# Designing a nanobody against L-rhamnose mutarotase

A tryptophan on a β-strand stood out in a site otherwise built from helices and loops. It belonged to the target, L-rhamnose mutarotase from Microbacteriaceae. Every structure and binding outcome described here came from computation, not experiment.

Target sequence: MRVALHSMIIGGAVEGYVTHHADIPEELRVLFREAGIADWTIWRSGLHLFHLVECDDFAHAMSIVQPHPANERWQRNIGRFVDGFFGPDGEVAFSPIERVWSMKGQLSGSE

Starting nanobody: QVQLVESGGGLVQAGGSLRLSCAASGFTFENAIVAWFRRAPGKEREFVAAILGARGSTYYADSVKGRFTISRDHAKNTVSLQMNSLRPEDTAVYYCAATYNLFINIRDPEDYKYWGQGTRVTVSA

This is the structural model for those sequences.
Amino acid sequence: MRVALHSMIIGGAVEGYVTHHADIPEELRVLFREAGIADWTIWRSGLHLFHLVECDDFAHAMSIVQPHPANERWQRNIGRFVDGFFGPDGEVAFSPIERVWSMKGQLSGSE
Amino acid sequence: QVQLVESGGGLVQAGGSLRLSCAASGFTFENAIVAWFRRAPGKEREFVAAILGARGSTYYADSVKGRFTISRDHAKNTVSLQMNSLRPEDTAVYYCAATYNLFINIRDPEDYKYWGQGTRVTVSA
Repeated sequence: MRVALHSMIIGGAVEGYVTHHADIPEELRVLFREAGIADWTIWRSGLHLFHLVECDDFAHAMSIVQPHPANERWQRNIGRFVDGFFGPDGEVAFSPIERVWSMKGQLSGSE
Repeated sequence: QVQLVESGGGLVQAGGSLRLSCAASGFTFENAIVAWFRRAPGKEREFVAAILGARGSTYYADSVKGRFTISRDHAKNTVSLQMNSLRPEDTAVYYCAATYNLFINIRDPEDYKYWGQGTRVTVSA
């Protein structure tokens, strides 16, 4: 499955974010793979970050990643540059944003 | 070892004010998500307010907007909740909660790693 996420960089922190996110720790990469995350890509437009996560079960993957010490160490490091995640209604929540349309989904007749 | 300690609870008349404080040891609030939750007798914990990130953005439950103000003091490593225009329905045990984890819903108490023991607020009619 593919999951889209939205987060924000703190004003003035773009260079710091990009520099620190260029290479994430190996222990975090291993954790993501073991949790069933096949890929995680991040794009930036201004202060907005857009994430695409490929995984079998996003809720299950995050149940493994969220409490793990490797993630906590990473969040302490990167969190000084980030305002957080925003859900489909713009609330501060780590929730997938709304998929409005999918070409593959329209062709198959499923959502 | 992380400890969060709330203070400032008490008995107050409706329309009155209280200021709650949360002090941390082994945890720095500066880059954290810090929230106040409350639990009325026989009810589940409910979100009250949060302050997050280095910018200190603030968020409130609809029931407390305009009456409550969350603030942070970096020098003292404390977070405060100023509660004005108190009502009997604000009666609850108030809890300070915190996390560095950005992979959370700020309104969900299950997503916070560290908790204080709470301070009781009673608002009489």

Numbering ran sequentially along each chain, without an antibody scheme. The binder made most of its contacts through CDR3, whose Phe103 lay against the target's Trp40. Each design was made from, and compared with, the best so far, called the parent sequence.

## 1. Ile104→Trp, Asn105→Glu and Lys113→Asn

In CDR3, Ile104 shared a backbone hydrogen bond with target Phe94, Asn105 touched target Ala93, and Lys113 formed a salt bridge with target Glu72. With these mutations, predicted recognition deteriorated sharply. No reliable pose emerged, so neither the added bulk nor the altered charges could be singled out.

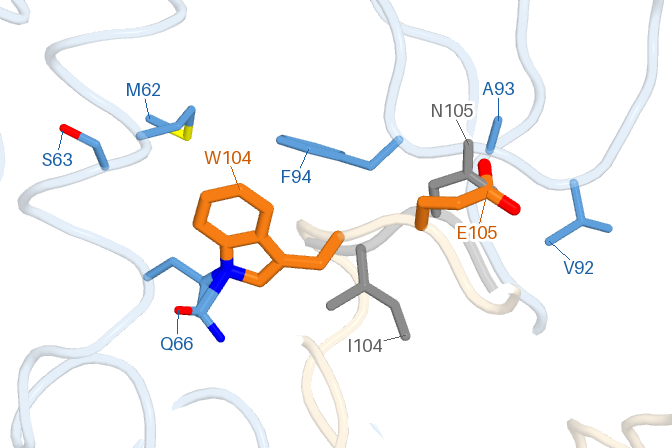
Ile104→Trp and Asn105→Glu near target Gln66, Ala93 and Phe94, with old side chains gray, new ones orange and target residues blue. These views use one predicted model apiece and draw its polar contacts as dashes; the text counts only contacts that most of the models share.

## 2. Ala54→Pro

Ala54, in CDR2, grazed target Ile10 and Arg80. With proline, the complex was predicted to form about as readily. The ring rested against both residues, but this extra contact brought no evident benefit, and alanine stayed.

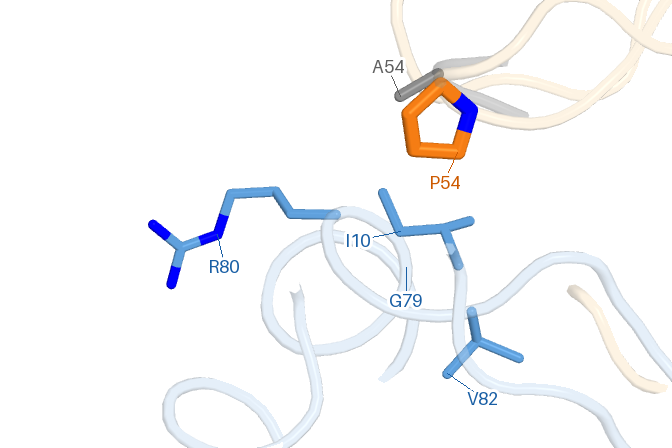
Ala54→Pro beside target Ile10 and Arg80.

## 3. Leu102→Met

Leu102, in CDR3, lay against target Val82 and Phe85. Taking on methionine left predicted binding essentially unchanged. Met102 kept both contacts and added a backbone hydrogen bond to target Gln75. One aliphatic side chain apparently served as well as the other, and the parent sequence stood.

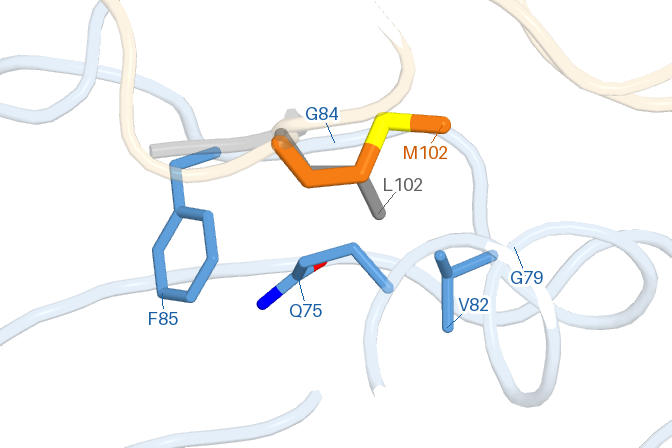
Leu102→Met among target Gln75, Val82 and Phe85.

## 4. Tyr114→Asn

Tyr114, in CDR3, hydrogen-bonded to target Glu72. The asparagine design was modelled as about as tight a binder as the parent sequence, which was retained. Asn114 made no lasting target contact, suggesting that the bond was dispensable.

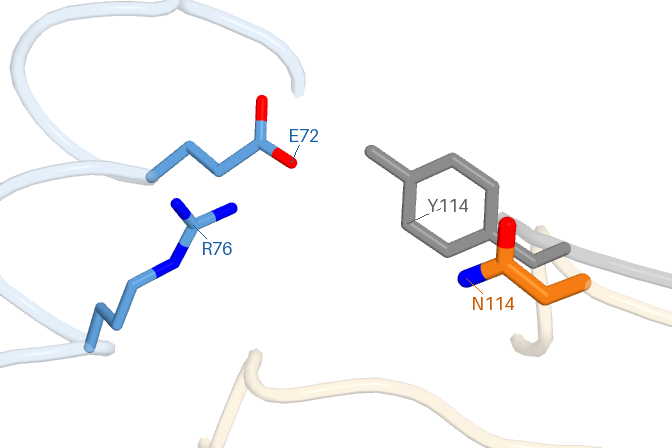
Tyr114→Asn near target Glu72 and Arg76.

## 5. Ala54→Lys

The binder's Ala54 only brushed target Ile10 and Arg80. When lysine was introduced, computed binding stayed about the same. The longer chain engaged them no more closely, perhaps remaining in solvent, and was not adopted.

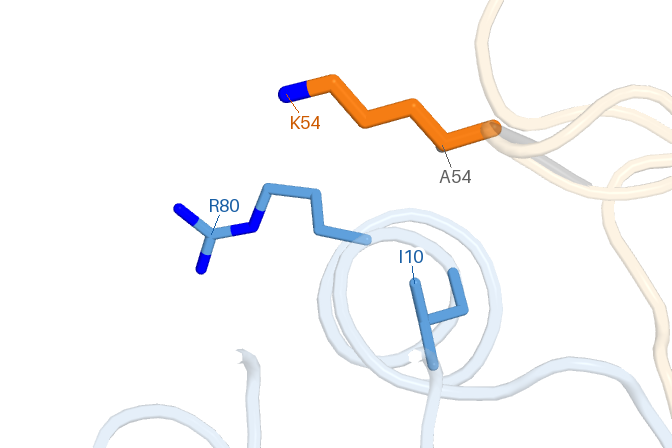
Ala54→Lys beside target Ile10 and Arg80.

## 6. Leu102→Tyr

The binder's Leu102 contacted Val82 and Phe85 in a target loop. Put simply, tyrosine was predicted to make the binder stick far more tightly, and this design became the parent sequence.

Tyr102 lay across target Gly79, Val82 and Gly84, with its backbone bonded to target Gln75. In CDR2, Arg55 reached target Ile10 and Ser57 hydrogen-bonded to target Asp83. Methionine had made the same backbone bond without benefit, so the ring was the likelier cause. Glycines leave the backbone exposed, offering a surface that a flat ring can cover.

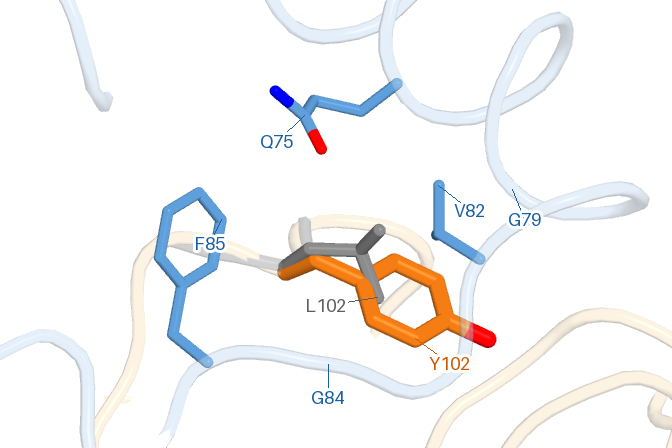
Leu102→Tyr with target Gly79, Val82 and Gly84.

## 7. Tyr59→Thr, Tyr102→Asn and Phe103→Met

Tyr59, in CDR2, touched target Val92, and Tyr102 covered the target's glycine patch. Phe103 nestled among target Trp40, Val65, Asn71, Gln75, Phe85 and Phe94. Once all three were replaced, predicted recognition deteriorated.

Thr59 lost contact, Asn102 shifted to target Phe85, and Met103 met target Met62, Gln75 and Phe94 but not Trp40. Removing three rings probably reduced hydrophobic burial, though their individual costs were unresolved.

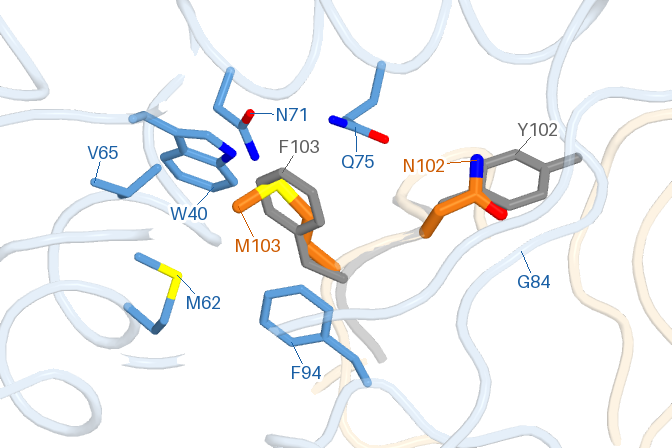
Phe103→Met and Tyr102→Asn with target Trp40, Met62, Gln75 and Phe94.

## 8. Gly53→Phe

Gly53, in CDR2, made only glancing contact with target Val82. With phenylalanine, the complex was expected to form far less readily. The ring found no steady partner, and the binder lost its Arg55 contact with target Ile10 and the hydrogen bonds from Ser57 and Tyr102. The bulk may have displaced the loops.

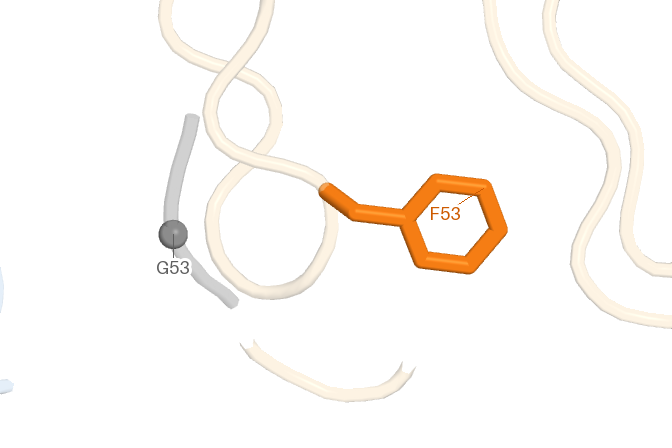
Gly53→Phe, with the old binder laid onto the new pose.

## 9. Phe103→Asp

The binder's Phe103 occupied the pocket lined by target Trp40, Phe85 and Phe94. Taking on aspartate resulted in weaker predicted binding. Asp103 kept the backbone bond to target Gln66 and hydrogen-bonded to target Asn71, but no longer reached Trp40 or Phe85. A small carboxylate, costly to strip of water, probably suited this aromatic pocket poorly.

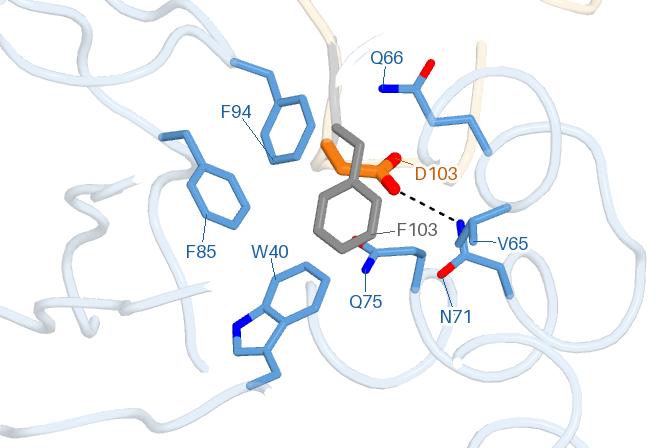
Phe103→Asp among target Trp40, Asn71, Phe85 and Phe94.

## 10. Asn105→Met

The binder's Asn105 rested on target Ala93. The methionine design was modelled as a looser binder than the parent sequence. Met105 additionally touched target Phe94 and Ser95, but two hydrogen bonds disappeared: binder Ile106 to target Val92, backbone to backbone, and binder Ser57 to target Asp83. The larger side chain may have nudged the binder out of alignment.

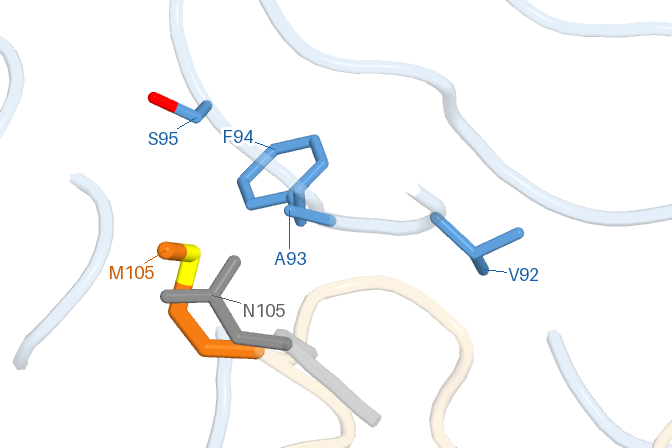
Asn105→Met alongside target Val92, Ala93, Phe94 and Ser95.

## 11. Tyr59→Trp, Ile106→Arg and Arg107→Leu

The binder's Tyr59 and Ile106 both leaned on target Val92, while its Arg107 skimmed target Glu91. When these mutations were introduced, computed binding weakened.

Trp59 still touched Val92, and Leu107 had no steady partner. Arg106 bonded to the backbone of target Asp83 and Phe85 but lost the backbone pairing with Val92. That exchange may have been unfavorable, although no mutation was tested alone.

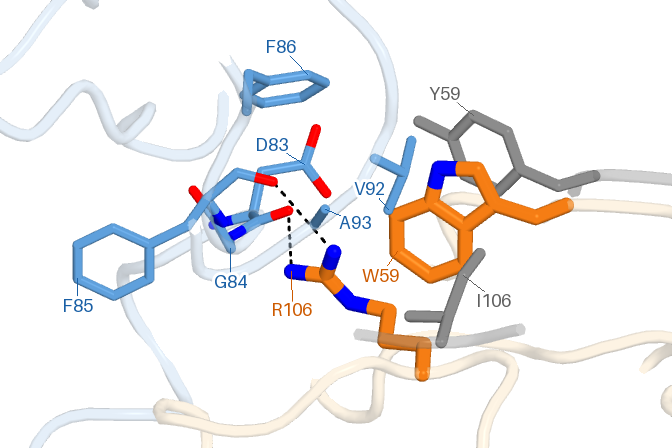
Ile106→Arg and Tyr59→Trp near target Asp83, Phe85 and Val92.

## 12. Ser57→Asp, Tyr102→Met and Asn105→Phe

In the binder, Ser57 bonded to target Asp83, Tyr102 covered the glycine patch, and Asn105 touched target Ala93. Together, the mutations were predicted to make it stick far less tightly. No trustworthy pose was obtained. Repulsion between aspartates, loss of the ring at 102 and crowding at 105 were all plausible causes.

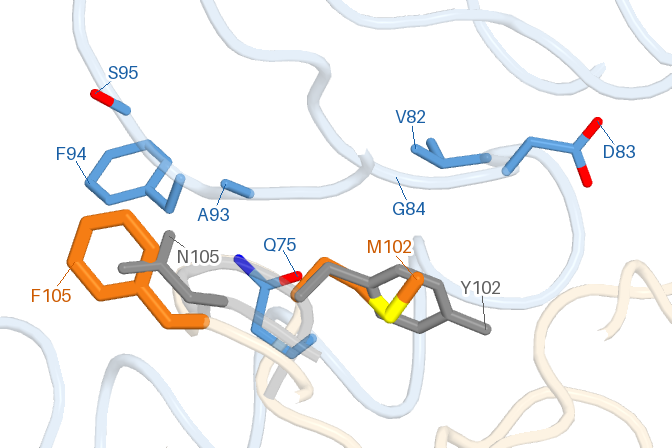
Tyr102→Met and Asn105→Phe with target Val82, Gly84 and Ala93.

## 13. Glu110→Ser

Glu110, in CDR3, had no sustained contact with the target. With serine there, predicted recognition improved, and this design became the parent sequence. Ser110 made no steady contact either, so the contacts did not explain the gain.

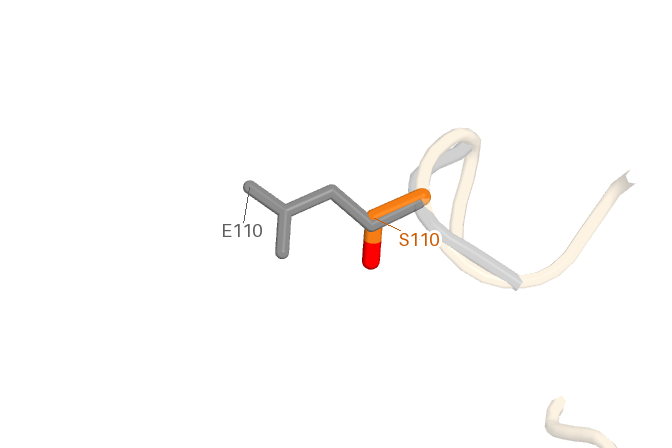
Glu110→Ser in the binder.

## 14. Ala32→Tyr

Ala32, in CDR1, had no steady partner on the target. After this mutation, the complex was predicted to form much less readily. Tyr32 found no partner either, yet binder Tyr100 gained contacts with target Glu72 and Arg76, and binder Phe103 lost its packing against target Gln66. The added bulk may have rearranged CDR3 indirectly.

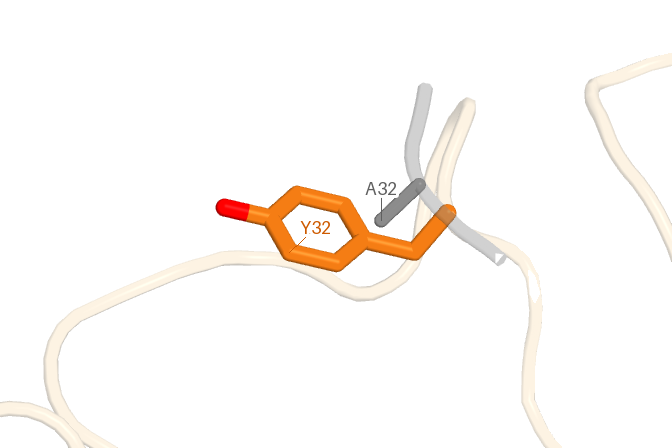
Ala32→Tyr in the binder.

## 15. Ala54→Asn

In the current parent sequence, Ala54 shared a backbone hydrogen bond with target Gly79. Taking on asparagine reduced predicted binding. Asn54 lacked that bond and merely grazed target Ile10 and Arg80. Proline and lysine had been tolerated before the bond appeared, so the position may have become more demanding.

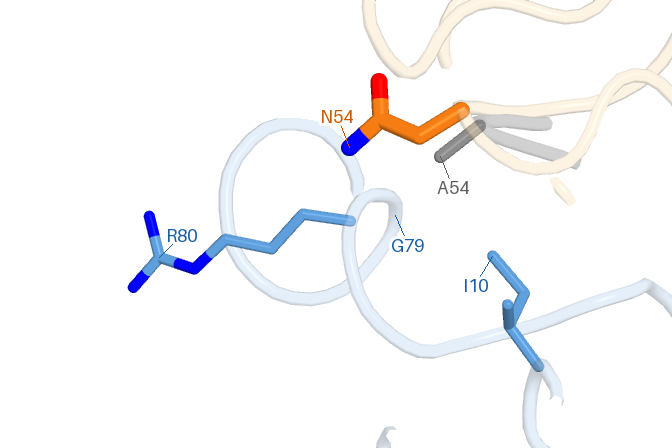
Ala54→Asn near target Ile10, Gly79 and Arg80.

## 16. Leu52→Ile, Tyr102→Phe and Asp108→Arg

Leu52, in CDR2, lightly touched target Asp83 and Val92. In CDR3, Tyr102 covered target Ile78, Gly79, Val82 and Gly84, while Asp108 had no steady partner. The resulting design was modelled as a tighter binder than the parent sequence, and replaced it.

All three positions kept their contact patterns, leaving the gain unexplained and attributable to no single mutation. Phe102 did suggest that the tyrosine hydroxyl was unnecessary.

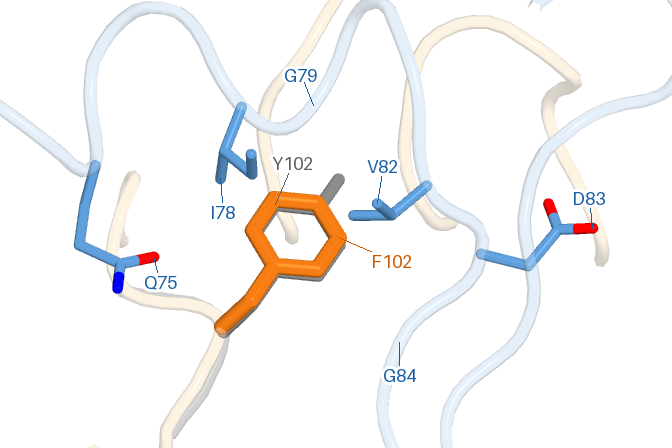
Tyr102→Phe with target Ile78, Gly79, Val82 and Gly84.

## What the target wanted from a binder

Design 16 was the best overall and was predicted to bind far better than the starting nanobody. It carried Leu52→Ile, Leu102→Phe, Asp108→Arg and Glu110→Ser.

Final sequence: QVQLVESGGGLVQAGGSLRLSCAASGFTFENAIVAWFRRAPGKEREFVAAIIGARGSTYYADSVKGRFTISRDHAKNTVSLQMNSLRPEDTAVYYCAATYNFFINIRRPSDYKYWGQGTRVTVSA

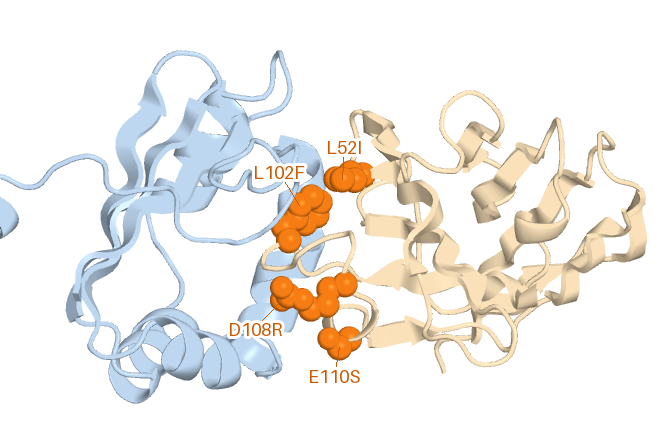
The final complex, with the target pale blue, the binder pale orange and side chains differing from the start as orange spheres.

The predictions favored two adjacent aromatic residues in CDR3: tyrosine or phenylalanine at 102 over target Gly79, Val82 and Gly84, and phenylalanine at 103 in the target's Trp40 pocket. They also favored keeping binder Ile104, Asn105 and Ile106, a stretch whose backbone paired with target Phe94 and Val92. Around this core, binder Ala54 bonded to target Gly79, and binder Arg55 and Lys113 formed salt bridges with target Asp83 and Glu72, though neither bridge was tested alone. Serine was preferred to glutamate at binder position 110, for unclear reasons.

The predictions argued against aspartate at binder position 103, methionine at 105, asparagine at 54, and bulky rings at 32 and 53, where small residues mattered despite making little or no contact with the target.